Nanobody binding to an acyl carrier protein from Gemmatimonadota bacterium

Target sequence: MHTSRSEIIARVRDFLQENFLYMHTNFQLGDDDGLLDKGVIDSMGIVEVISFIEAEFGVQALEEEVSQQNFGSLSAIARFVAEKQSLVTA

Starting nanobody, numbered sequentially along the chain shown: EVQLLESGGGLVQPGGSLRLSCAASGRISSDSIMAWFRQAPGKERELVSEIKGDGSTNYADSVKGRFTISRDNSKNTLYLQMNSLKPEDTAVYYCNALAIYRGDFNLYWGQGTLVTVSS

The predicted pose of the binder on its target:
């Protein structure tokens, strides 16, 4: 599976909007906005995002990979997913 | 590195009480979010309760009024007091920490402790 980073971002943004931002209809989540800092996610939100990306993109997030670096923003998540899907790297 | 270890699970009759504990080893700041999740056989893991760094709490509707989450930052320990237990509360209960440090976070899970509510 080789999903572009912008498509990954769009799908994750849609998921967050439907599941966590439905009460904030005027809130616009930028690609690099901190998900924790903006109050978009908490412990439950992180768990739900992991389940979503594993099912949606066919990847597996190891416990040690769940961190700010990999899950702190839409851009971080997209990079993480793209690297897991890897087109040309081992 | 943080390790979470749950204890206090067991077999209890309906209407009974249990108190779960989760001891954390390693750094967990007062800003961190700690939570209890549970997973019943054949079901998805669900949030039971969480407690945030500012002391605010959230509870699943199914446990409100029966369960109380608390934490003792001096002992690095999270608690869940479970009263008026019902058979549908039967699950493996997992301690969870979203450990926050200077804008970074890591997510940690315990191994789980089984709670069985049965006559």
């Amino acid at each position: 599976m080789h999903t572009s980073r912008s498509e990954i971002i769009a799908r994750v943004r849609d998921f967050l909007q439907e599941n966590f931002l439905y009460m904030h209809t005027n809130f616009q989540l930028g690609d690099d906005d901190g998900l924790l800092d903006k109050g978009v996610i908490d412990s439950m939100g992180i768990v739900e995002v992991i389940s979503f990306i594993e099912a949606e993109f066919g990847v597996q997030a190891l416990e040690e990979e769940v961190s700010q670096q990999n899950f702190g923003s839409l851009s971080a998540i997209a990079r993480f997913v793209a690297e897991k899907q890897s087109l040309v790297t081992a | 590195e943080v390790q979470l270890l749950e204890s206090g699970g067991g077999l209890v009759q309906p209407g009974g009480s249990l108190r779960l504990s989760c001891a954390a080893s390693g750094r967990i700041s007062s800003d961190s979010i700690m939570a209890w999740f549970r997973q019943a056989p054949g079901k998805e893991r669900e949030l039971v309760s969480e407690i945030k760094g500012d002391g605010s709490t959230n509870y699943a509707d199914s446990v409100k009024g029966r369960f109380t989450i608390s934490r003792d930052n001096s002992k690095n320990t999270l608690y869940l007091q479970m009263n008026s237990l019902k058979p549908e509360d039967t699950a493996v209960y997992y301690c969870n920490a979203l450990a926050i440090y200077r804008g970074d976070f890591n997510l940690y899970w315990g191994q789980g402790t089984l709670v069985t509510v049965s006559s």

Every structure and every effect on binding described here is a model's prediction, and no experiment has tested any of them.

What consequence does the swap N106D, in CDR3 of the starting nanobody, have for its binding to the target?

Result: Binding is predicted to become much weaker, so the starting design remains the running best. N106 sits at the edge of the interface, only lightly touching the target's V66 and S67. With D106 the model no longer settles on a trustworthy placement for the binder, so there are no new contacts to read. A likely reason is that the swap puts a negative charge beside a nonpolar valine, where a neutral side chain was tolerated.

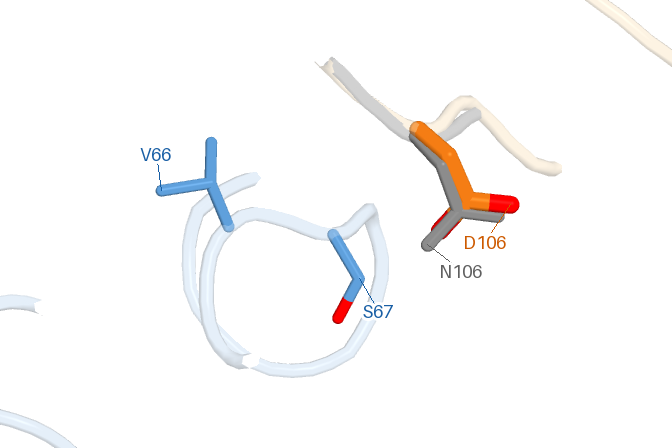
N106D in close-up, with the old side chain in gray, the new one in orange and the target's V66 and S67 in blue. These views use one predicted model apiece and draw its polar contacts as dashes; the text counts only contacts that most of the models share.

Tighter or looser binding after F105W, another CDR3 swap?

Result: Tighter, by prediction, and W105 is carried forward into the running best. F105 already lies against the target's L36, S67, Q68, F71 and G72, and its backbone hydrogen-bonds with the backbone of Q68. W105 keeps that backbone bond and most of those neighbors, gives up G72, and adds I46 and V66. Elsewhere, the binder's L98 loses its packing on D42. The gain probably comes from the larger aromatic surface, which covers more of a mostly nonpolar patch.

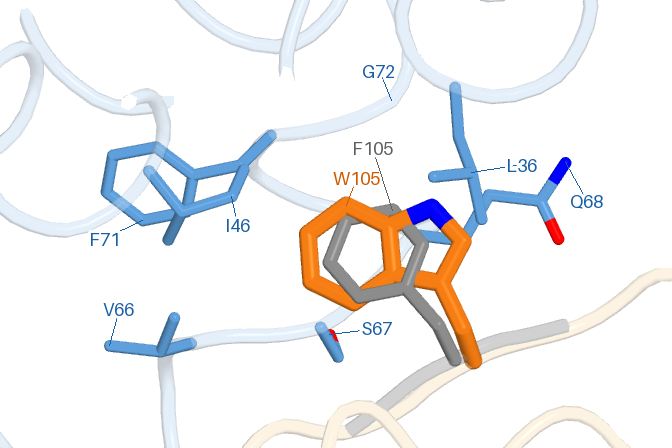
F105W in close-up, with the target's L36, I46, V66, S67, Q68, F71 and G72.

I33F, in CDR1: good idea or bad idea for binding?

Result: Good idea; predicted affinity rises, and F33 joins W105 in the running best. I33 makes only slight contact with the target's L36 and S43. F33 packs firmly against L36 and also against D42. The bigger, flat aromatic ring seems to reach the target better than isoleucine does, giving the nonpolar L36 a more substantial partner.

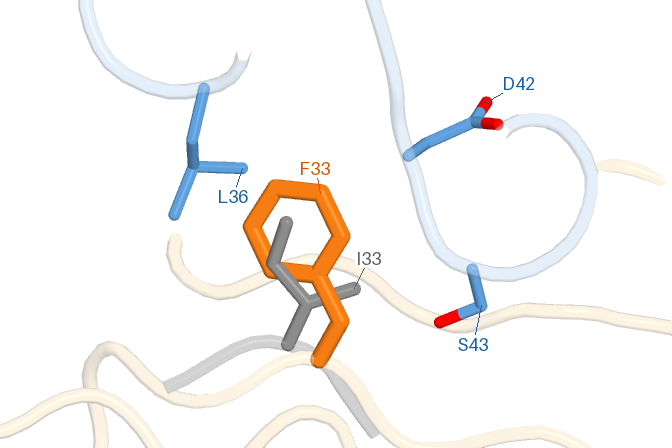
I33F in close-up, with the target's L36, D42 and S43.

Explain whether the variant with two CDR3 swaps, L98I and L107M, gains or loses affinity for the target compared with the running best.

Result: It is predicted to gain affinity, and both swaps are carried forward. L98 touches the target's L36, D42, S43 and I46 only loosely, while I98 packs properly on L36, S43 and I46. L107 packs on V66 and pairs with it backbone to backbone; M107 keeps both contacts and adds I46. Closer nonpolar packing around I46 is a plausible cause, but the swaps arrive together, so neither can be given the credit.

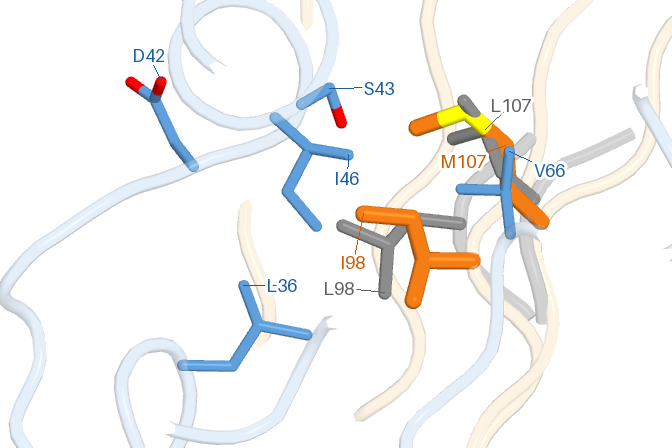
L98I and L107M in close-up, with the target's L36, D42, S43, I46 and V66.

True or false: compared with the running best, the pair A35V in CDR1 and N106Y in CDR3 changes binding to the target very little?

Result: False; binding is predicted to deteriorate badly, and the running best stays as it is. V35 touches the target's S43 as faintly as A35 does. Y106 packs on S67, which N106 only brushes, and the backbone of W105 gains a hydrogen bond to Q68. Against that, the binder's E50 loses its packing on D42 and its hydrogen bonds to S43. The added bulk may disturb the fit around E50, though this pair cannot show which swap is responsible.

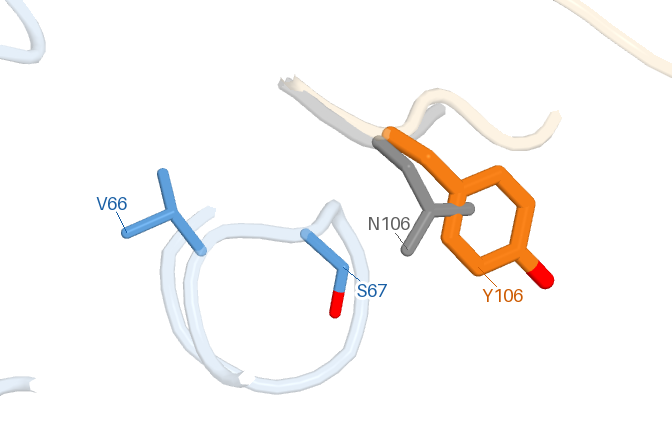
N106Y in close-up, with the target's V66 and S67.

What consequence does S29D, in CDR1, have for the binding of the nanobody to the target?

Result: Practically none; predicted binding is about the same, and the running best is kept. Neither S29 nor D29 has a steady contact with the target. The simplest inference is that this position lies too far out for the new negative charge to matter.

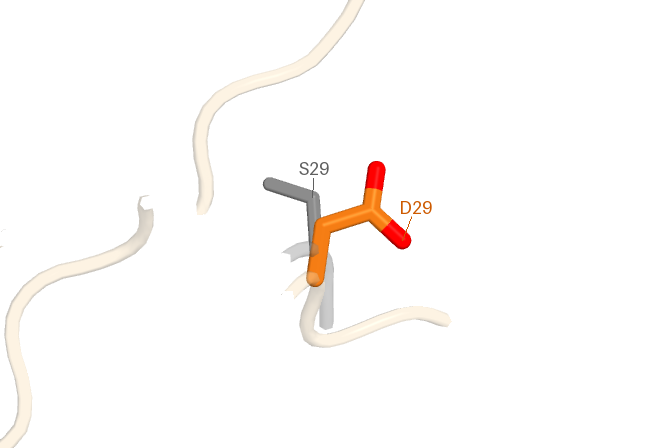
S29D in close-up, with no target residue near enough to be drawn.

Tighter or looser binding after K52F, in CDR2?

Result: Much looser, according to the model, so K52 stays in the running best. K52 packs on the target's D42 and forms a salt bridge with it. F52 leaves D42 and lies against L36, S67 and Q68 instead, while the whole binder shifts on the target and E50 loses its hydrogen bonds to S43. Phenylalanine has no charge to offer the acidic D42, which probably explains why the original arrangement is not held.

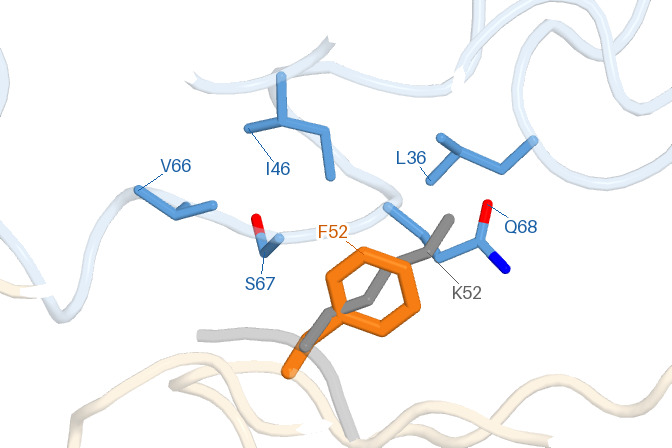
K52F in close-up, the old binder laid onto the new pose, with the target's L36, I46, V66, S67 and Q68.

A35V, this time alone: good idea or bad idea for binding?

Result: Bad idea; predicted binding drops, though less severely than when N106Y comes with it. A35 remains in the running best. The residue's own light contact with the target's S43 looks the same before and after. The change shows up at E50, which loses its hydrogen bonds to S43. Valine's extra bulk may be enough to unsettle that neighborhood. The heavier loss in the earlier pair suggests that N106Y brings harm of its own.

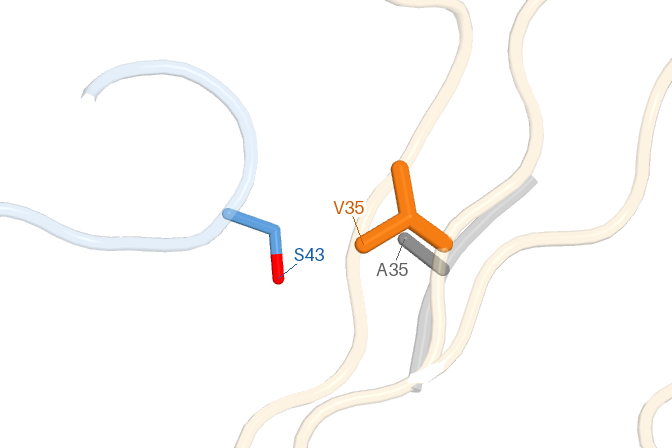
A35V in close-up, with the target's S43.

Explain whether the K52Y variant gains or loses affinity for the target compared with the running best.

Result: It is predicted to lose affinity, and K52 is retained. Y52 still packs on the target's D42 and makes a hydrogen bond to it, but the salt bridge made by K52 is gone. A neutral hydroxyl is probably a poorer match for a negatively charged partner than lysine's positive charge. Even so, the loss is milder than with K52F, which abandons D42 altogether.

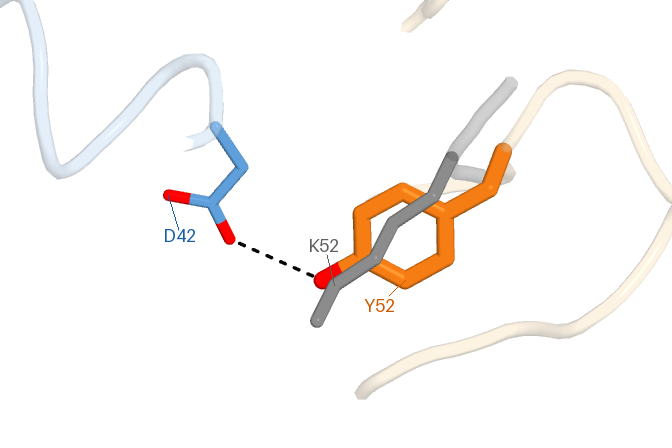
K52Y in close-up, with the target's D42.

True or false: compared with the running best, K52R changes binding to the target very little?

Result: True, by prediction; the two come out about equal, and the running best keeps its lysine. R52 holds the salt bridge with the target's D42, though it no longer packs on that residue as K52 does. Set beside the phenylalanine and tyrosine swaps, this suggests that the positive charge matters more here than the exact shape of the side chain.

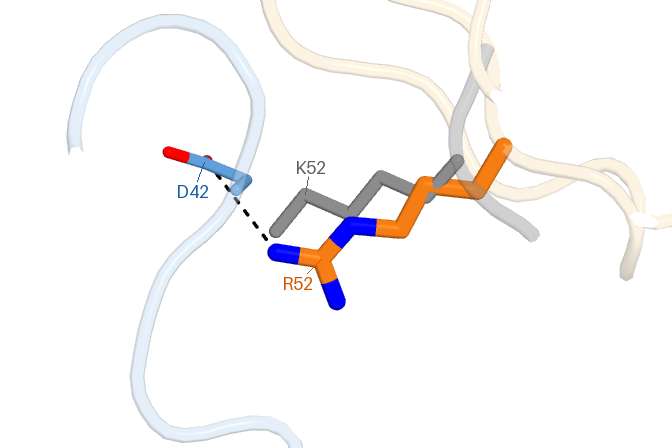
K52R in close-up, with the target's D42.

What consequence does W105S, in CDR3, have for binding to the target?

Result: Binding is predicted to become much weaker, and W105 stays. The tryptophan spans the target's L36, I46, V66, S67, Q68 and F71, and its backbone pairs with that of Q68. With S105 the model finds no dependable placement for the binder. Serine is small and polar, so it probably cannot replace the broad nonpolar surface that is removed.

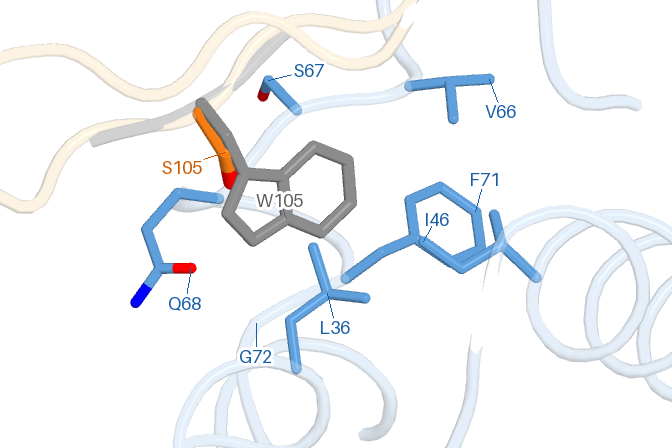
W105S in close-up, the variant laid onto the earlier design's pose, with the target's L36, I46, V66, S67, Q68, F71 and G72.

Tighter or looser binding when K52F in CDR2 is joined by D104E in CDR3?

Result: Much looser, in the model's estimate, and neither swap is kept. F52 again trades the packing and salt bridge with the target's D42 for contacts with L36, S67 and Q68, and again the binder shifts. E104 has no steady contact, where D104 only grazes Q68. F33 now packs on S43 but loses L36 and D42, and E50 loses D42 as well. K52F alone is already predicted to be very harmful, probably for want of a positive charge, and D104E gives no sign of rescuing it.

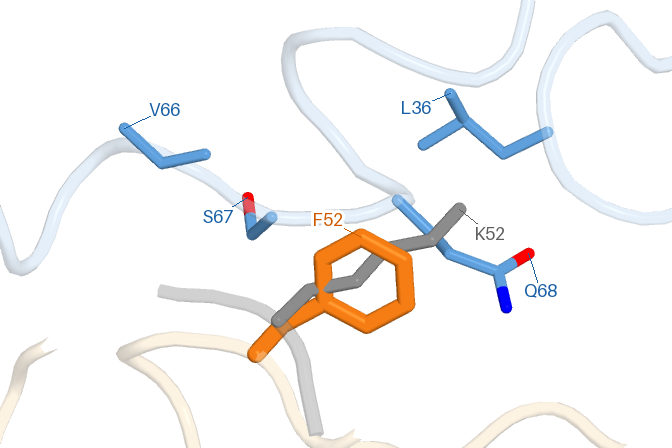
K52F in close-up, the old binder laid onto the new pose, with the target's L36, V66, S67 and Q68.

I98Q, in CDR3: good idea or bad idea for binding?

Result: Bad idea; predicted binding falls sharply, and I98 is kept. The isoleucine packs on the target's L36, S43 and I46. With Q98 there is no reliable pose from which to read replacement contacts. Placing a polar amide against two nonpolar residues, L36 and I46, is the likely problem.

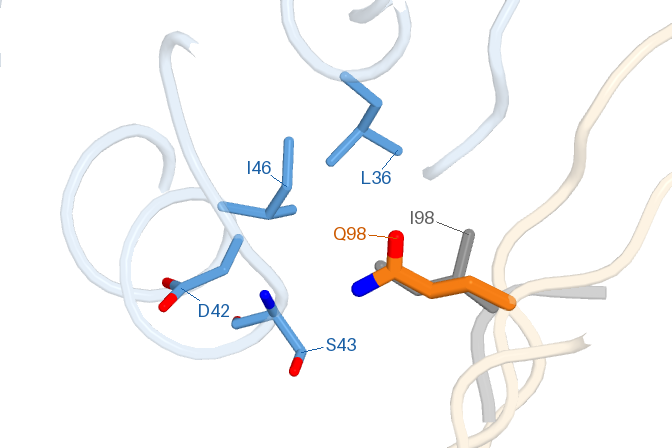
I98Q in close-up, with the target's L36, D42, S43 and I46.

Explain whether the W105L variant gains or loses affinity for the target compared with the running best.

Result: It is predicted to lose a great deal of affinity, so W105 stays. Leucine is nonpolar, like the residue it replaces, yet the model again fails to place the binder with any confidence. The broad contact with the target's L36, I46, V66, S67, Q68 and F71 can no longer be relied on. Being nonpolar is apparently not enough at this position; a large aromatic side chain seems to be needed.

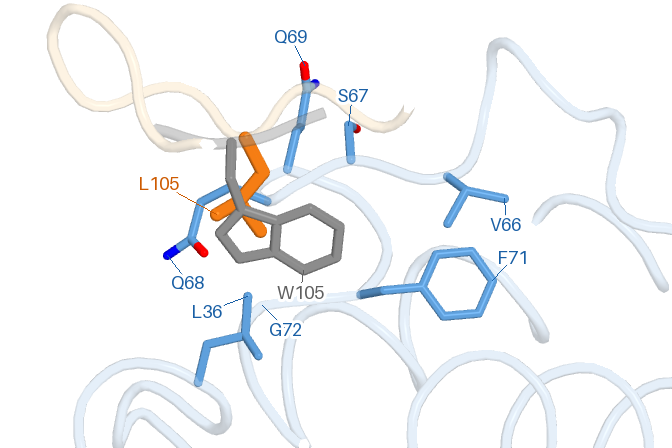
W105L in close-up, the variant laid onto the earlier design's pose, with the target's L36, V66, S67, Q68, Q69, F71 and G72.

True or false: compared with the running best, F33I in CDR1 together with M107L in CDR3 changes binding to the target very little?

Result: False; binding is predicted to deteriorate, and the running best is unchanged. I33 still packs on the target's L36 but loses D42. L107 keeps everything M107 has: packing on I46 and V66, and the backbone pairing with V66. Beyond the swapped residues, E50 and K52 both lose their contacts with D42, including the salt bridge. Losing the aromatic ring at 33 is a reasonable suspect, since the opposite swap is predicted to help, but the pair does not prove it.

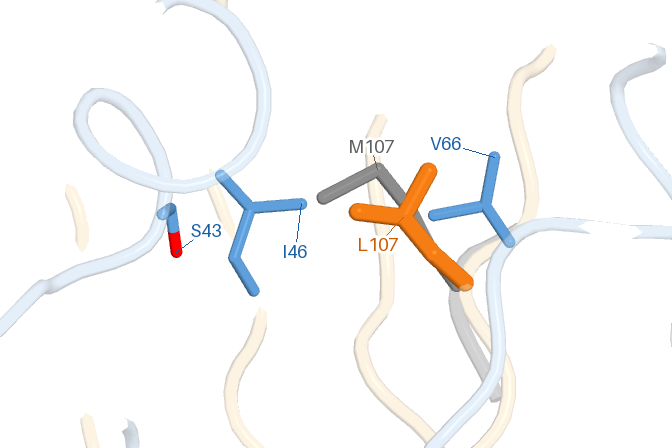
M107L in close-up, with the target's S43, I46 and V66.

What consequence do D31I in CDR1 and M107L in CDR3 together have for binding to the target?

Result: Binding is predicted to become much weaker, and both original residues stay. Neither D31 nor I31 has a steady contact with the target. L107 keeps V66 but loses its packing on I46, N106 now packs on S67, and E50 loses its hydrogen bond to the backbone of S43. These modest changes do not fully explain so large a drop, and the two swaps cannot be separated.

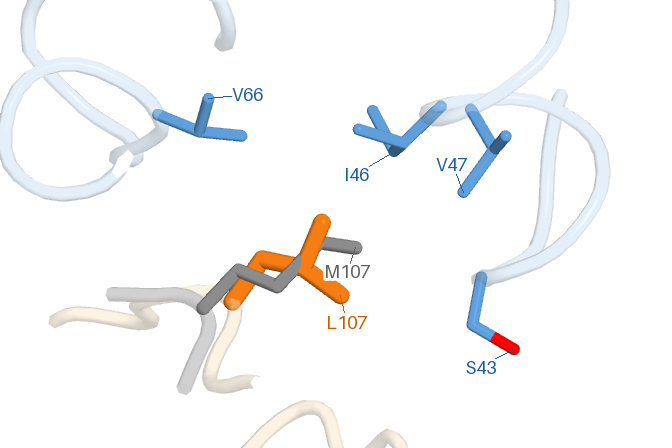
M107L in close-up, with the target's S43, I46, V47 and V66.

Tighter or looser binding after G103R, in CDR3?

Result: Neither, really; predicted binding stays about the same, and G103 remains. The glycine only grazes the target's Q68, and R103 does little more, lightly touching Q68 and D37. Opposite charges could attract here, but so slight a contact with D37 probably adds little.

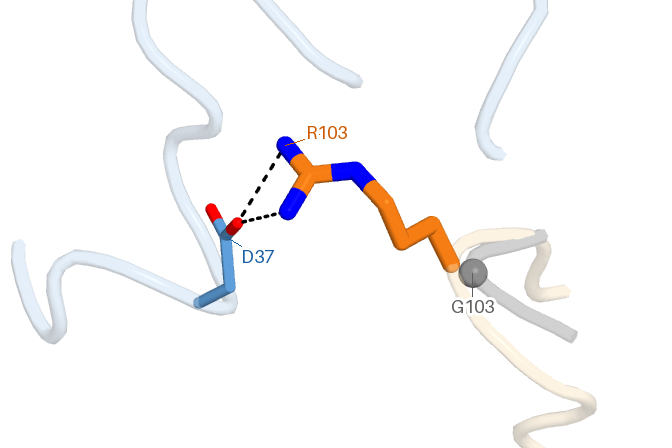
G103R in close-up, with the target's D37.

A35H in CDR1 with N106F in CDR3: good idea or bad idea for binding?

Result: Bad idea; predicted binding drops steeply, and the running best stands. Both new side chains gain contact, H35 with the target's S43 and F106 with S67. Meanwhile F33 loses its packing on L36 and D42, and E50 loses D42. Two larger side chains probably push the neighboring residues out of place, at a cost greater than the contacts they add, though the share of each swap is unknown.

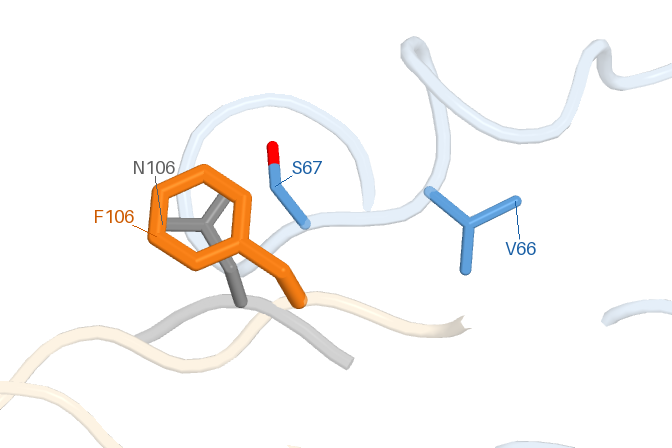
N106F in close-up, with the target's V66 and S67.

The best design overall carries I33F, L98I, F105W and L107M, and is predicted to bind far better than the starting nanobody: EVQLLESGGGLVQPGGSLRLSCAASGRISSDSFMAWFRQAPGKERELVSEIKGDGSTNYADSVKGRFTISRDNSKNTLYLQMNSLKPEDTAVYYCNAIAIYRGDWNMYWGQGTLVTVSS

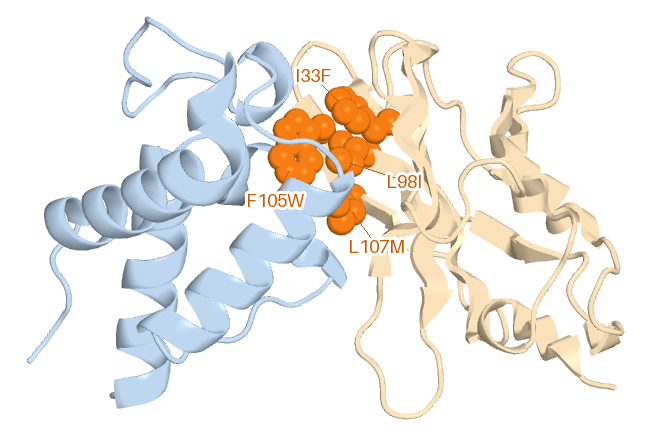
The whole final complex, with the target in pale blue, the binder in pale orange and the side chains that differ from the start as orange spheres.

What, then, does this target want from a binder? The predictions favor a broad nonpolar surface with one well-placed positive charge. Position 105 carries much of the interface, lying across the target's L36, I46, V66 and F71. It wants a large aromatic: tryptophan is predicted to beat phenylalanine, while leucine and serine both fail badly. Position 33 also favors an aromatic, with phenylalanine ahead of isoleucine against L36 and D42. Position 98 should stay nonpolar, since glutamine is strongly disfavored; isoleucine looks suitable beside L36 and I46, although its advantage over leucine was only seen together with L107M. At 107, methionine and leucine can both pack on V66, and which is better remains unsettled.

Position 52 needs a positive charge facing the target's D42. Lysine and arginine are predicted to be about equal, tyrosine is weaker and phenylalanine much weaker. Nearby, E50 holds S43 through hydrogen bonds despite sitting close to the like-charged D42, and several weakened variants lose some of those contacts. Position 35 is best left small: valine alone is predicted to hurt, and histidine appears only in a poor pair. Position 106 seems to favor the original asparagine. Aspartate there is strongly disfavored, and the tyrosine and phenylalanine variants also do badly, though always alongside a swap at 35. The framework residues F37, L47 and W109 add nonpolar contacts with the target's M44 and V47, but no swap tests them.

The things to avoid are polar or undersized side chains at the nonpolar center, loss of the positive charge facing D42, and extra bulk at 35. Single swaps at the rim, such as S29D and G103R, are predicted to change little. A new contact is also no guarantee of better binding: several variants gain one and are still predicted to be worse, often while contacts elsewhere are lost.